The target is the phenol hydroxylase P2 protein from Bacillales, or possibly one domain of it. The site consists mostly of strands and adjoining loops, edged by a helix, and mixes aromatic side chains with acidic ones.

Target sequence: MAVVGERSRYVGVDLTNGHVTDAVIESVEQDNPSAKITRFPGYAKVEAIEKLVINRETVEEALGEEWDTEDLQLIVTSYYGFIREWDDDQIIIQWDNV

Starting binder, a nanobody: QLQLQESGPGLVKPSETLSLTCTVSGGSVSESRVLWGWIRQPPGKGLEWIGHILFHYLTKYEPSLENRVTISVDTSKNQFSLKLSSVTAADTAVYYCARTDLSTSSYHRGQGTLVTVSS

Folding the sequences together gives this model.
Amino acid sequence: MAVVGERSRYVGVDLTNGHVTDAVIESVEQDNPSAKITRFPGYAKVEAIEKLVINRETVEEALGEEWDTEDLQLIVTSYYGFIREWDDDQIIIQWDNV
Amino acid sequence: QLQLQESGPGLVKPSETLSLTCTVSGGSVSESRVLWGWIRQPPGKGLEWIGHILFHYLTKYEPSLENRVTISVDTSKNQFSLKLSSVTAADTAVYYCARTDLSTSSYHRGQGTLVTVSS
């Protein structure tokens, strides 16, 4: 008998809808093999298994203009996992806190 | 020089709310890309992560505590706080506030404050 409530190791962010979110989704799908995108009327849930990486370069490629990783804060409404890195080049969220 | 100082009552009755404040000096609670967090160490046990807050509103809590924990920021006093509701004896611990700088990977922790939950 299957165990109900078995947990996934997904990590990720919820992002408000908009053109920056669309560029972030494109970046995530390019750079994260396990990317899972779920769209809702007001936001998108952007997830990956165990590790999510958002790379400035690929967001900028998708956006067609320069983008500051700090500006992700303007569209993030929640996150899942542990933010390990948020520098000028990338944001990394991981399942493992250590 | 950055300093973090915990303050609050050292004794809390069961079923009541544990309330602690961390005062930040030598830095600002408004800094971007910084996690402001709380951890604790129950007697005879290891450190337990409670939760943290980013950008004054993006919270993450330990799943087993999630329904009882609130972390918030008061920018006017340069402080952030912990509220843990419905406490029991299992919540007796030394509580520490902490700052994790995600852009530099630096970490700072306060000296801790003992909170005892007792009838």

All structures and binding outcomes here are computed in silico, not measured. Numbering is sequential along each chain and follows no antibody scheme.

At the start, the binder's CDR1 reaches target E70 through S32, and target W86 and D88 through R33. CDR2 lies along the target from Q73 to F82, framework W49 rests on target F82, and CDR3 sets L102 against target I83 and W86. Every mutation is in the binder, and each variant is compared with the template, the best design so far.

The first variant is F55Y/L102D. F55 in CDR2 lies against target Q73 and W86, while L102 touches target I83 and shares a backbone hydrogen bond with target W86. The modelled interface deteriorates, and no reliable pose emerges. Both mutations add polarity beside the target tryptophan, which plausibly prefers nonpolar neighbours, though their effects cannot be separated.

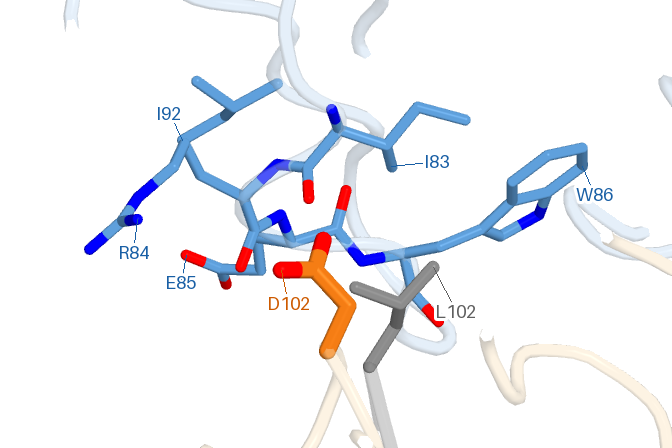
L102D overlaid on the template's pose near target I83 and W86, with the old side chain gray, the new one orange and target residues blue. The close-ups each come from a single predicted structure, whose polar contacts are dashed; only those that persist from model to model count as bonds in the text.

R33F/H52F replaces two polar contacts. R33 forms a salt bridge with target D88, leans on target W86 and hydrogen-bonds to its backbone; H52 hydrogen-bonds to target Y79. The result is a predicted loss. The model cannot place the binder with confidence, perhaps because phenylalanine supplies neither the charge nor the side-chain hydrogen bonds.

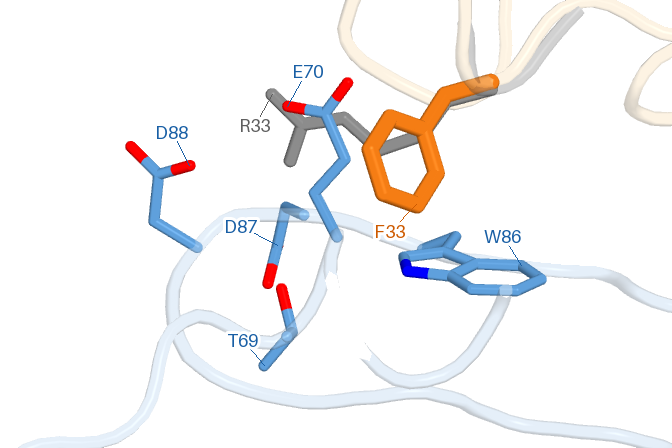
R33F on the template's pose, with target E70, W86 and D88.

T104N changes a CDR3 residue that has no stable contact with the target. Predicted binding is essentially unchanged, and the template stays. Asparagine finds no partner either, which probably explains the indifference.

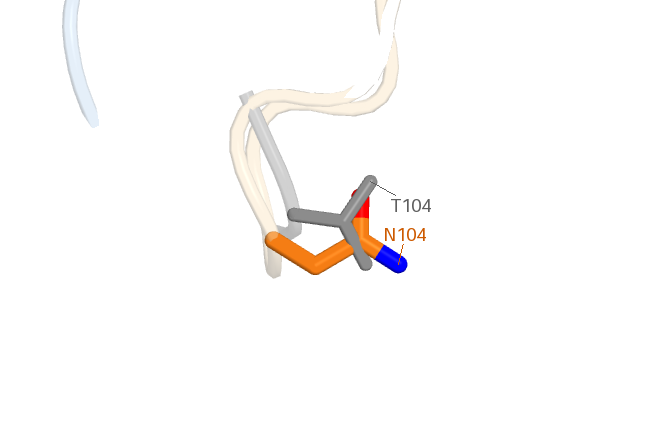
T104N, with no target residue close enough to draw.

K60Y alters a CDR2 lysine lying across target Y79, G81 and F82. It is expected to reduce affinity. No dependable pose is found, but a rigid ring may fit poorly where a slender, flexible chain lay, even among aromatic neighbours.

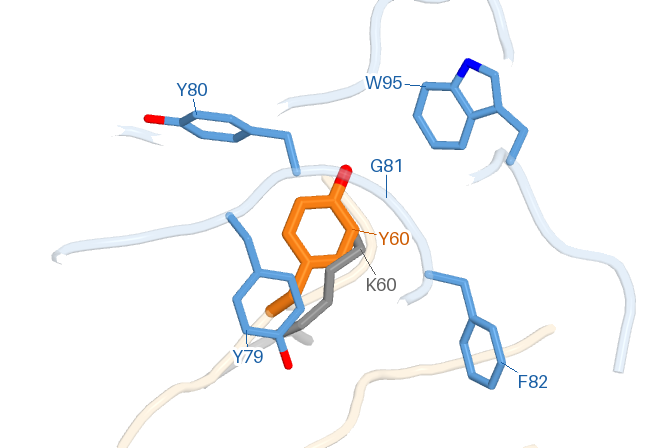
K60Y beside target Y79, G81 and F82.

K60Q/S105Q changes the same lysine along with a CDR3 serine that lacks a steady partner. The modelled interface improves, and this becomes the template. Q60 stays against target Y79 and hydrogen-bonds to the backbone of target G81, Q105 bonds to the backbone of target R84, and binder S103 now meets target D87. Glutamine's amide suits exposed backbone groups, so either new bond could contribute.

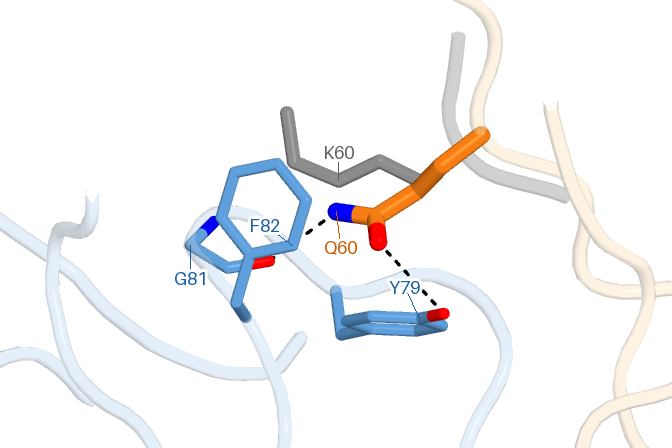
K60Q beside target Y79, G81 and F82.

E31K reverses a charge in CDR1, at a position with no persistent target contact. A predicted gain follows, and K31 is carried forward. The lysine makes no steady contact either, and binder S103 loses its hold on target D87, so contacts do not explain the gain. Longer-range attraction to this acidic site is one possibility.

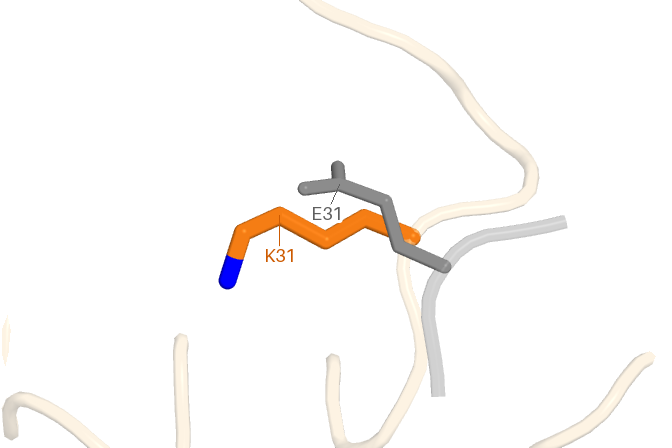
E31K, with no target residue within drawing distance.

L58Q/L102R replaces two leucines: L58 in CDR2, against target V76 and Y79, and L102, against target I83 and W86. The predicted loss is large, leaving no trustworthy pose. Each leucine covers a hydrophobic patch, which a polar or charged replacement would probably cover less well.

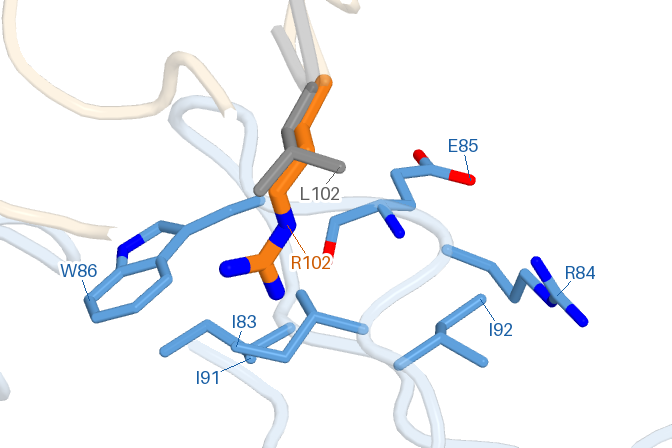
L102R on the template's pose, with target I83 through W86.

In L54H/Y57V, both mutations fall in CDR2. In the template, L54 touches target W86, and Y57 hydrogen-bonds to the backbone of target Q73 and V76. The modelled interface deteriorates sharply, and the binder's placement becomes uncertain. Histidine may be too polar for its spot, or valine may fail because its side chain cannot hydrogen-bond.

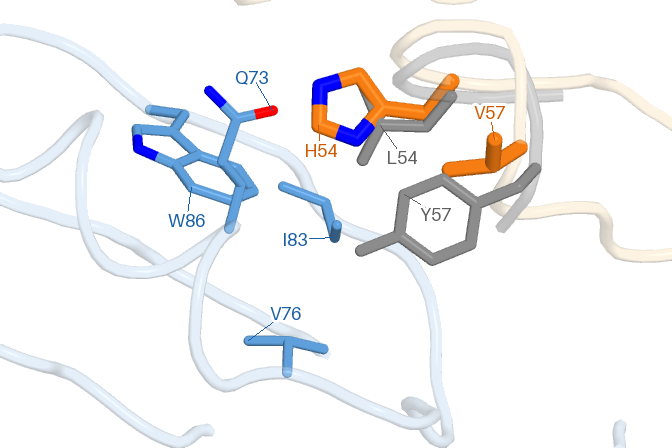
L54H/Y57V on the template's pose, with target Q73, V76 and W86.

H56G/S103T pairs a CDR2 histidine that has no steady contact with a CDR3 serine that grazes target W86 and D87. This variant is expected to reduce affinity. Contacts at both positions stay as they were and offer no explanation, although glycine might loosen the loop between the contacting residues F55 and Y57.

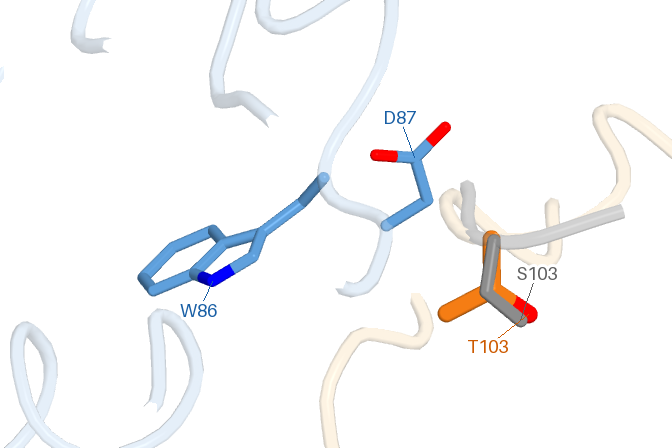
S103T near target W86 and D87.

L58H/Q60Y changes the leucine on target V76 and Y79, and the glutamine that touches target Y79 and F82 while bonding to target G81. A large predicted loss results, with no settled pose. Tyrosine at 60 was already unfavourable alone, and histidine may also weaken the nonpolar contact at 58.

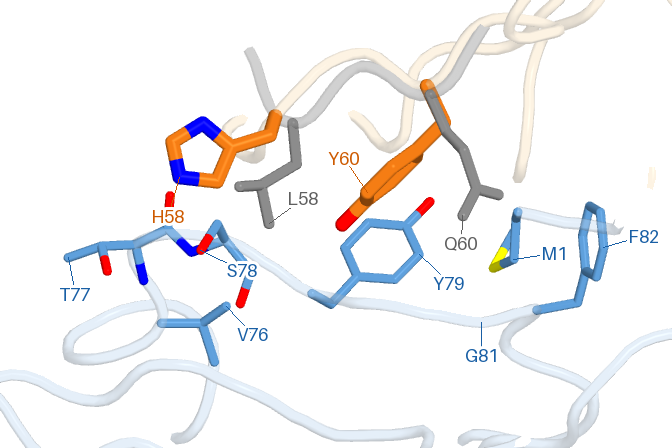
L58H/Q60Y on the template's pose, with target V76, Y79, G81 and F82.

L35D alters a CDR1 leucine that only brushes target Y79 and I83. The modelled interface deteriorates severely. D35 still skims target Y79, so the contact change is small for such an effect. A likely cost is placing a negative charge near hydrophobic residues on an acidic target; the leucine may also support the binder's own loops.

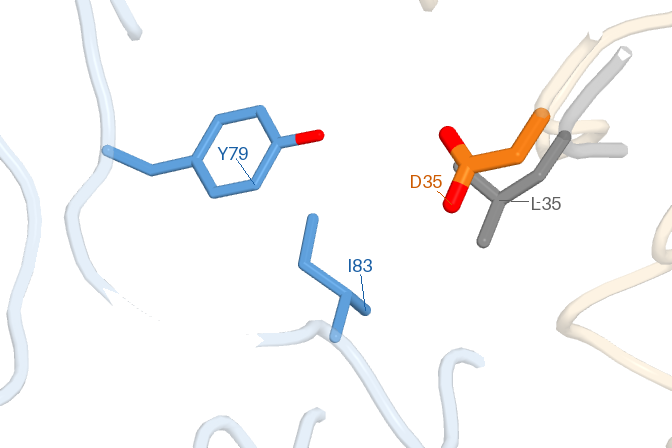
L35D near target Y79 and I83.

L58F/Q60F puts phenylalanine in place of the leucine and glutamine that both lie against target Y79. Predicted affinity falls steeply, and the model gives no reliable arrangement. Hydrophobicity alone seems insufficient: the rings may be too bulky, and F60 cannot keep the side-chain bond to target G81.

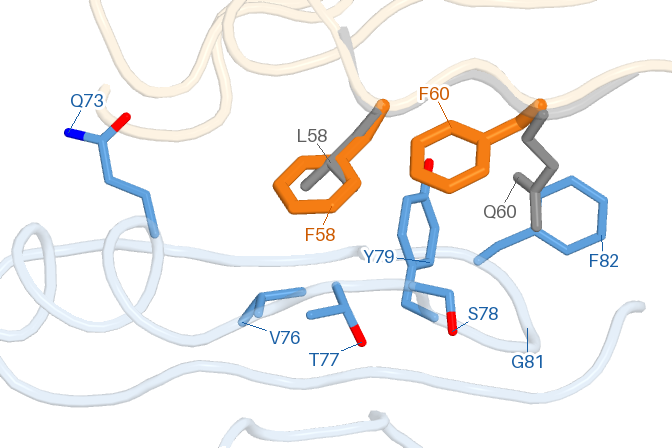
L58F/Q60F on the template's pose, with target V76, Y79 and F82.

Y57D/L102E introduces acids at the tyrosine bonded to the backbone of target Q73 and V76 and at the leucine on target I83 and W86. The outcome is a large predicted loss, without a credible pose. The acidic site may repel both carboxylates, and glutamate is a poor substitute for leucine on a nonpolar patch.

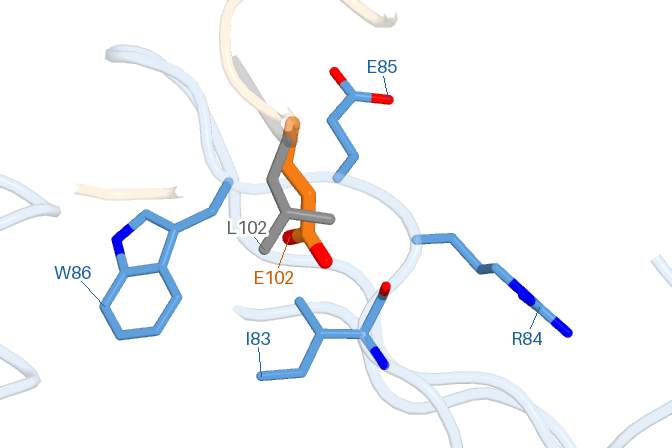
L102E on the template's pose, with target I83 through W86.

L58S/S103K changes the leucine on target V76 and Y79 and the serine at the edge of target W86 and D87. It is expected to reduce affinity greatly. The new contacts cannot be assigned with confidence. Serine is probably too small and polar to replace leucine, though the lysine may share responsibility.

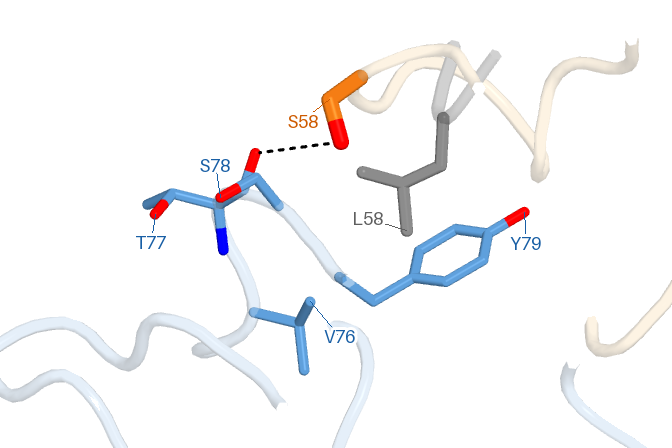
L58S beside target V76 through Y79.

Y57R/S103T revisits the tyrosine bonded to the backbone of target Q73 and V76, together with that same serine. The modelled interface improves, and both mutations enter the template. R57 keeps both backbone bonds, and T103 settles against target D87. Arginine offers hydrogen-bond donors and a charge suited to an acidic surface, while threonine adds a methyl group for packing. Neither is tested alone, and S103T earlier accompanied a loss with H56G.

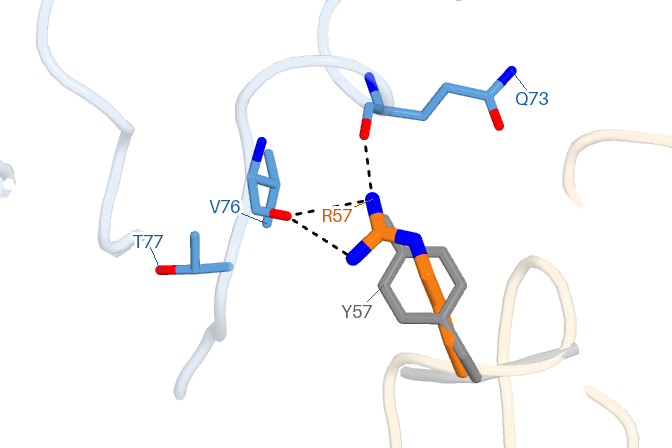
Y57R with target Q73, V76 and T77.

F55M/Q105L replaces the phenylalanine on target Q73 and W86, and a glutamine that by now only grazes target R84 and E85. The predicted loss is large. M55 retains target Q73 but loses target W86, whereas L105 remains as peripheral as the glutamine. Lost aromatic packing is the likelier cause, although the pair does not isolate it.

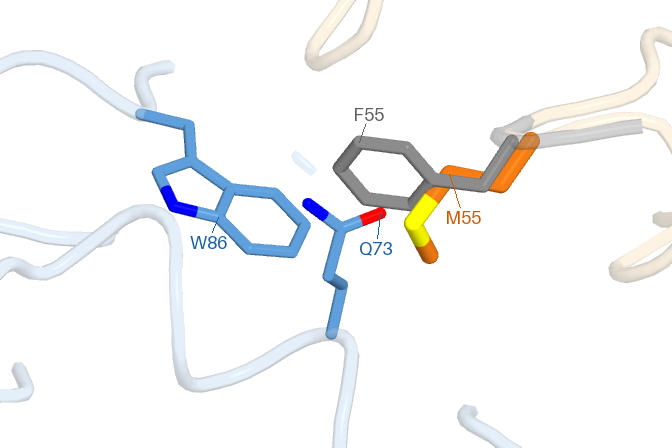
F55M with target Q73 and W86.

H56L returns to the CDR2 histidine with no lasting target contact. The modelled interface holds about level, and the template is kept. Leucine makes no steady contact either. Histidine thus seems dispensable, which fits the idea that glycine's flexibility mattered in the earlier variant.

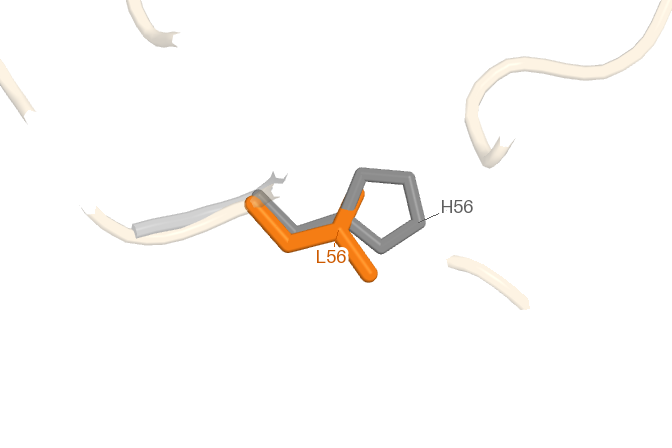
H56L, with no target residue near enough to show.

Q60F/Q105R changes the glutamine on target Y79 and G81 and the one skirting target R84 and E85. Predicted binding drops sharply, and the pose is unresolved. Arginine's part is unclear, but every variant with a ring at 60 has lost ground, which points toward the phenylalanine.

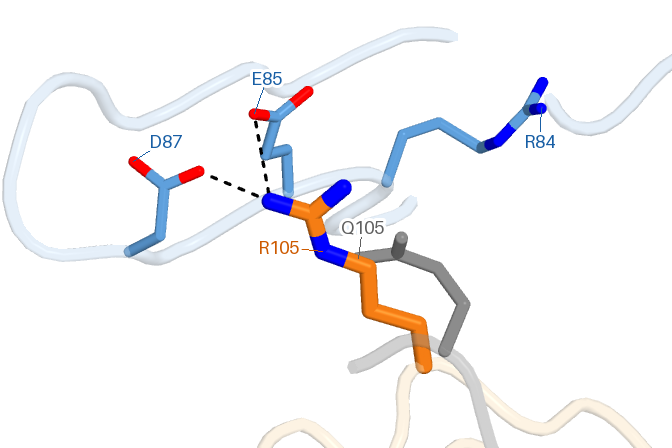
Q105R near target R84, E85 and D87.

L58E/Q105N puts an acid in place of the leucine on target V76 and Y79 and shortens the glutamine near target R84 and E85. The modelled interface deteriorates greatly, with no convincing placement. Burying a carboxylate against valine and tyrosine is probably costly, though an effect of N105 cannot be excluded.

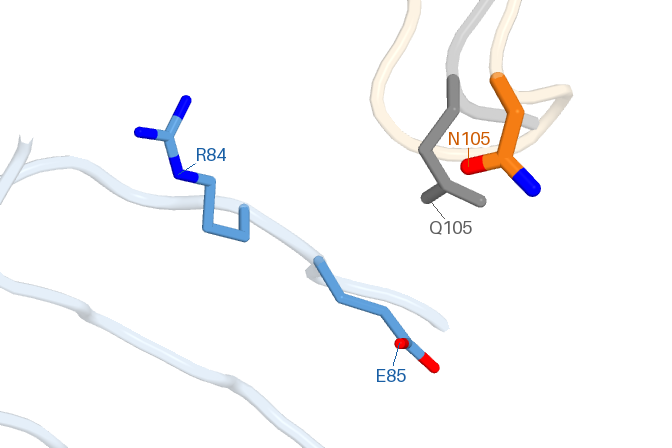
Q105N on the template's pose, with target R84 and E85.

The best design is E31K/Y57R/K60Q/S103T/S105Q. It shows a large predicted gain over the start, and its interface is modelled with moderate confidence.

Final sequence: QLQLQESGPGLVKPSETLSLTCTVSGGSVSKSRVLWGWIRQPPGKGLEWIGHILFHRLTQYEPSLENRVTISVDTSKNQFSLKLSSVTAADTAVYYCARTDLTTQSYHRGQGTLVTVSS

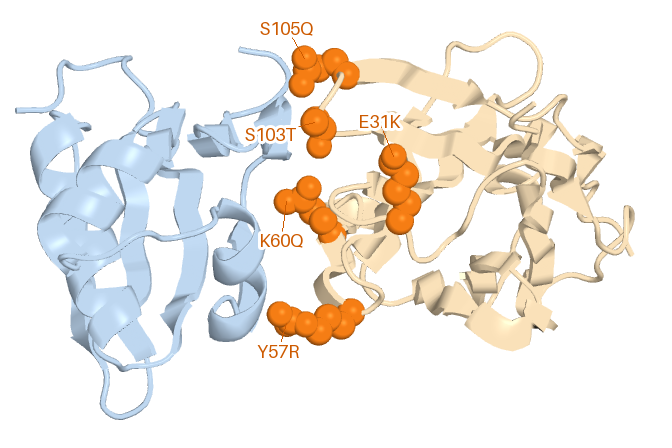
The whole final complex, with the target pale blue, the binder pale orange and side chains that differ from the start as orange spheres.

The predictions favour a binder that covers two hydrophobic patches. Around target W86 and I83, they favour leucines at binder positions 54 and 102 and phenylalanine at 55. On target V76 and Y79 they favour leucine at 58, with binder W49 and H52 covering nearby target F82. Support for these preferences comes from the modelled contacts and from paired mutations, so individual contributions remain uncertain.

Around those patches, the predictions favour hydrogen-bonding and positive side chains: R33 bridging target E70 and D88, S32 bonding to target E70, H52 to target Y79, R57 to the backbone of target Q73 and V76, and Q60 to that of target G81. Lysine at binder position 31 is predicted to help without direct contact, T103 and Q105 each arrive as half of a favourable pair, and positions 56 and 104 tolerate some change. The changes to avoid are new acids at the interface, including at the lightly contacting position 35, polar replacements for the packing leucines, aromatic rings at 60, and possibly glycine at 56.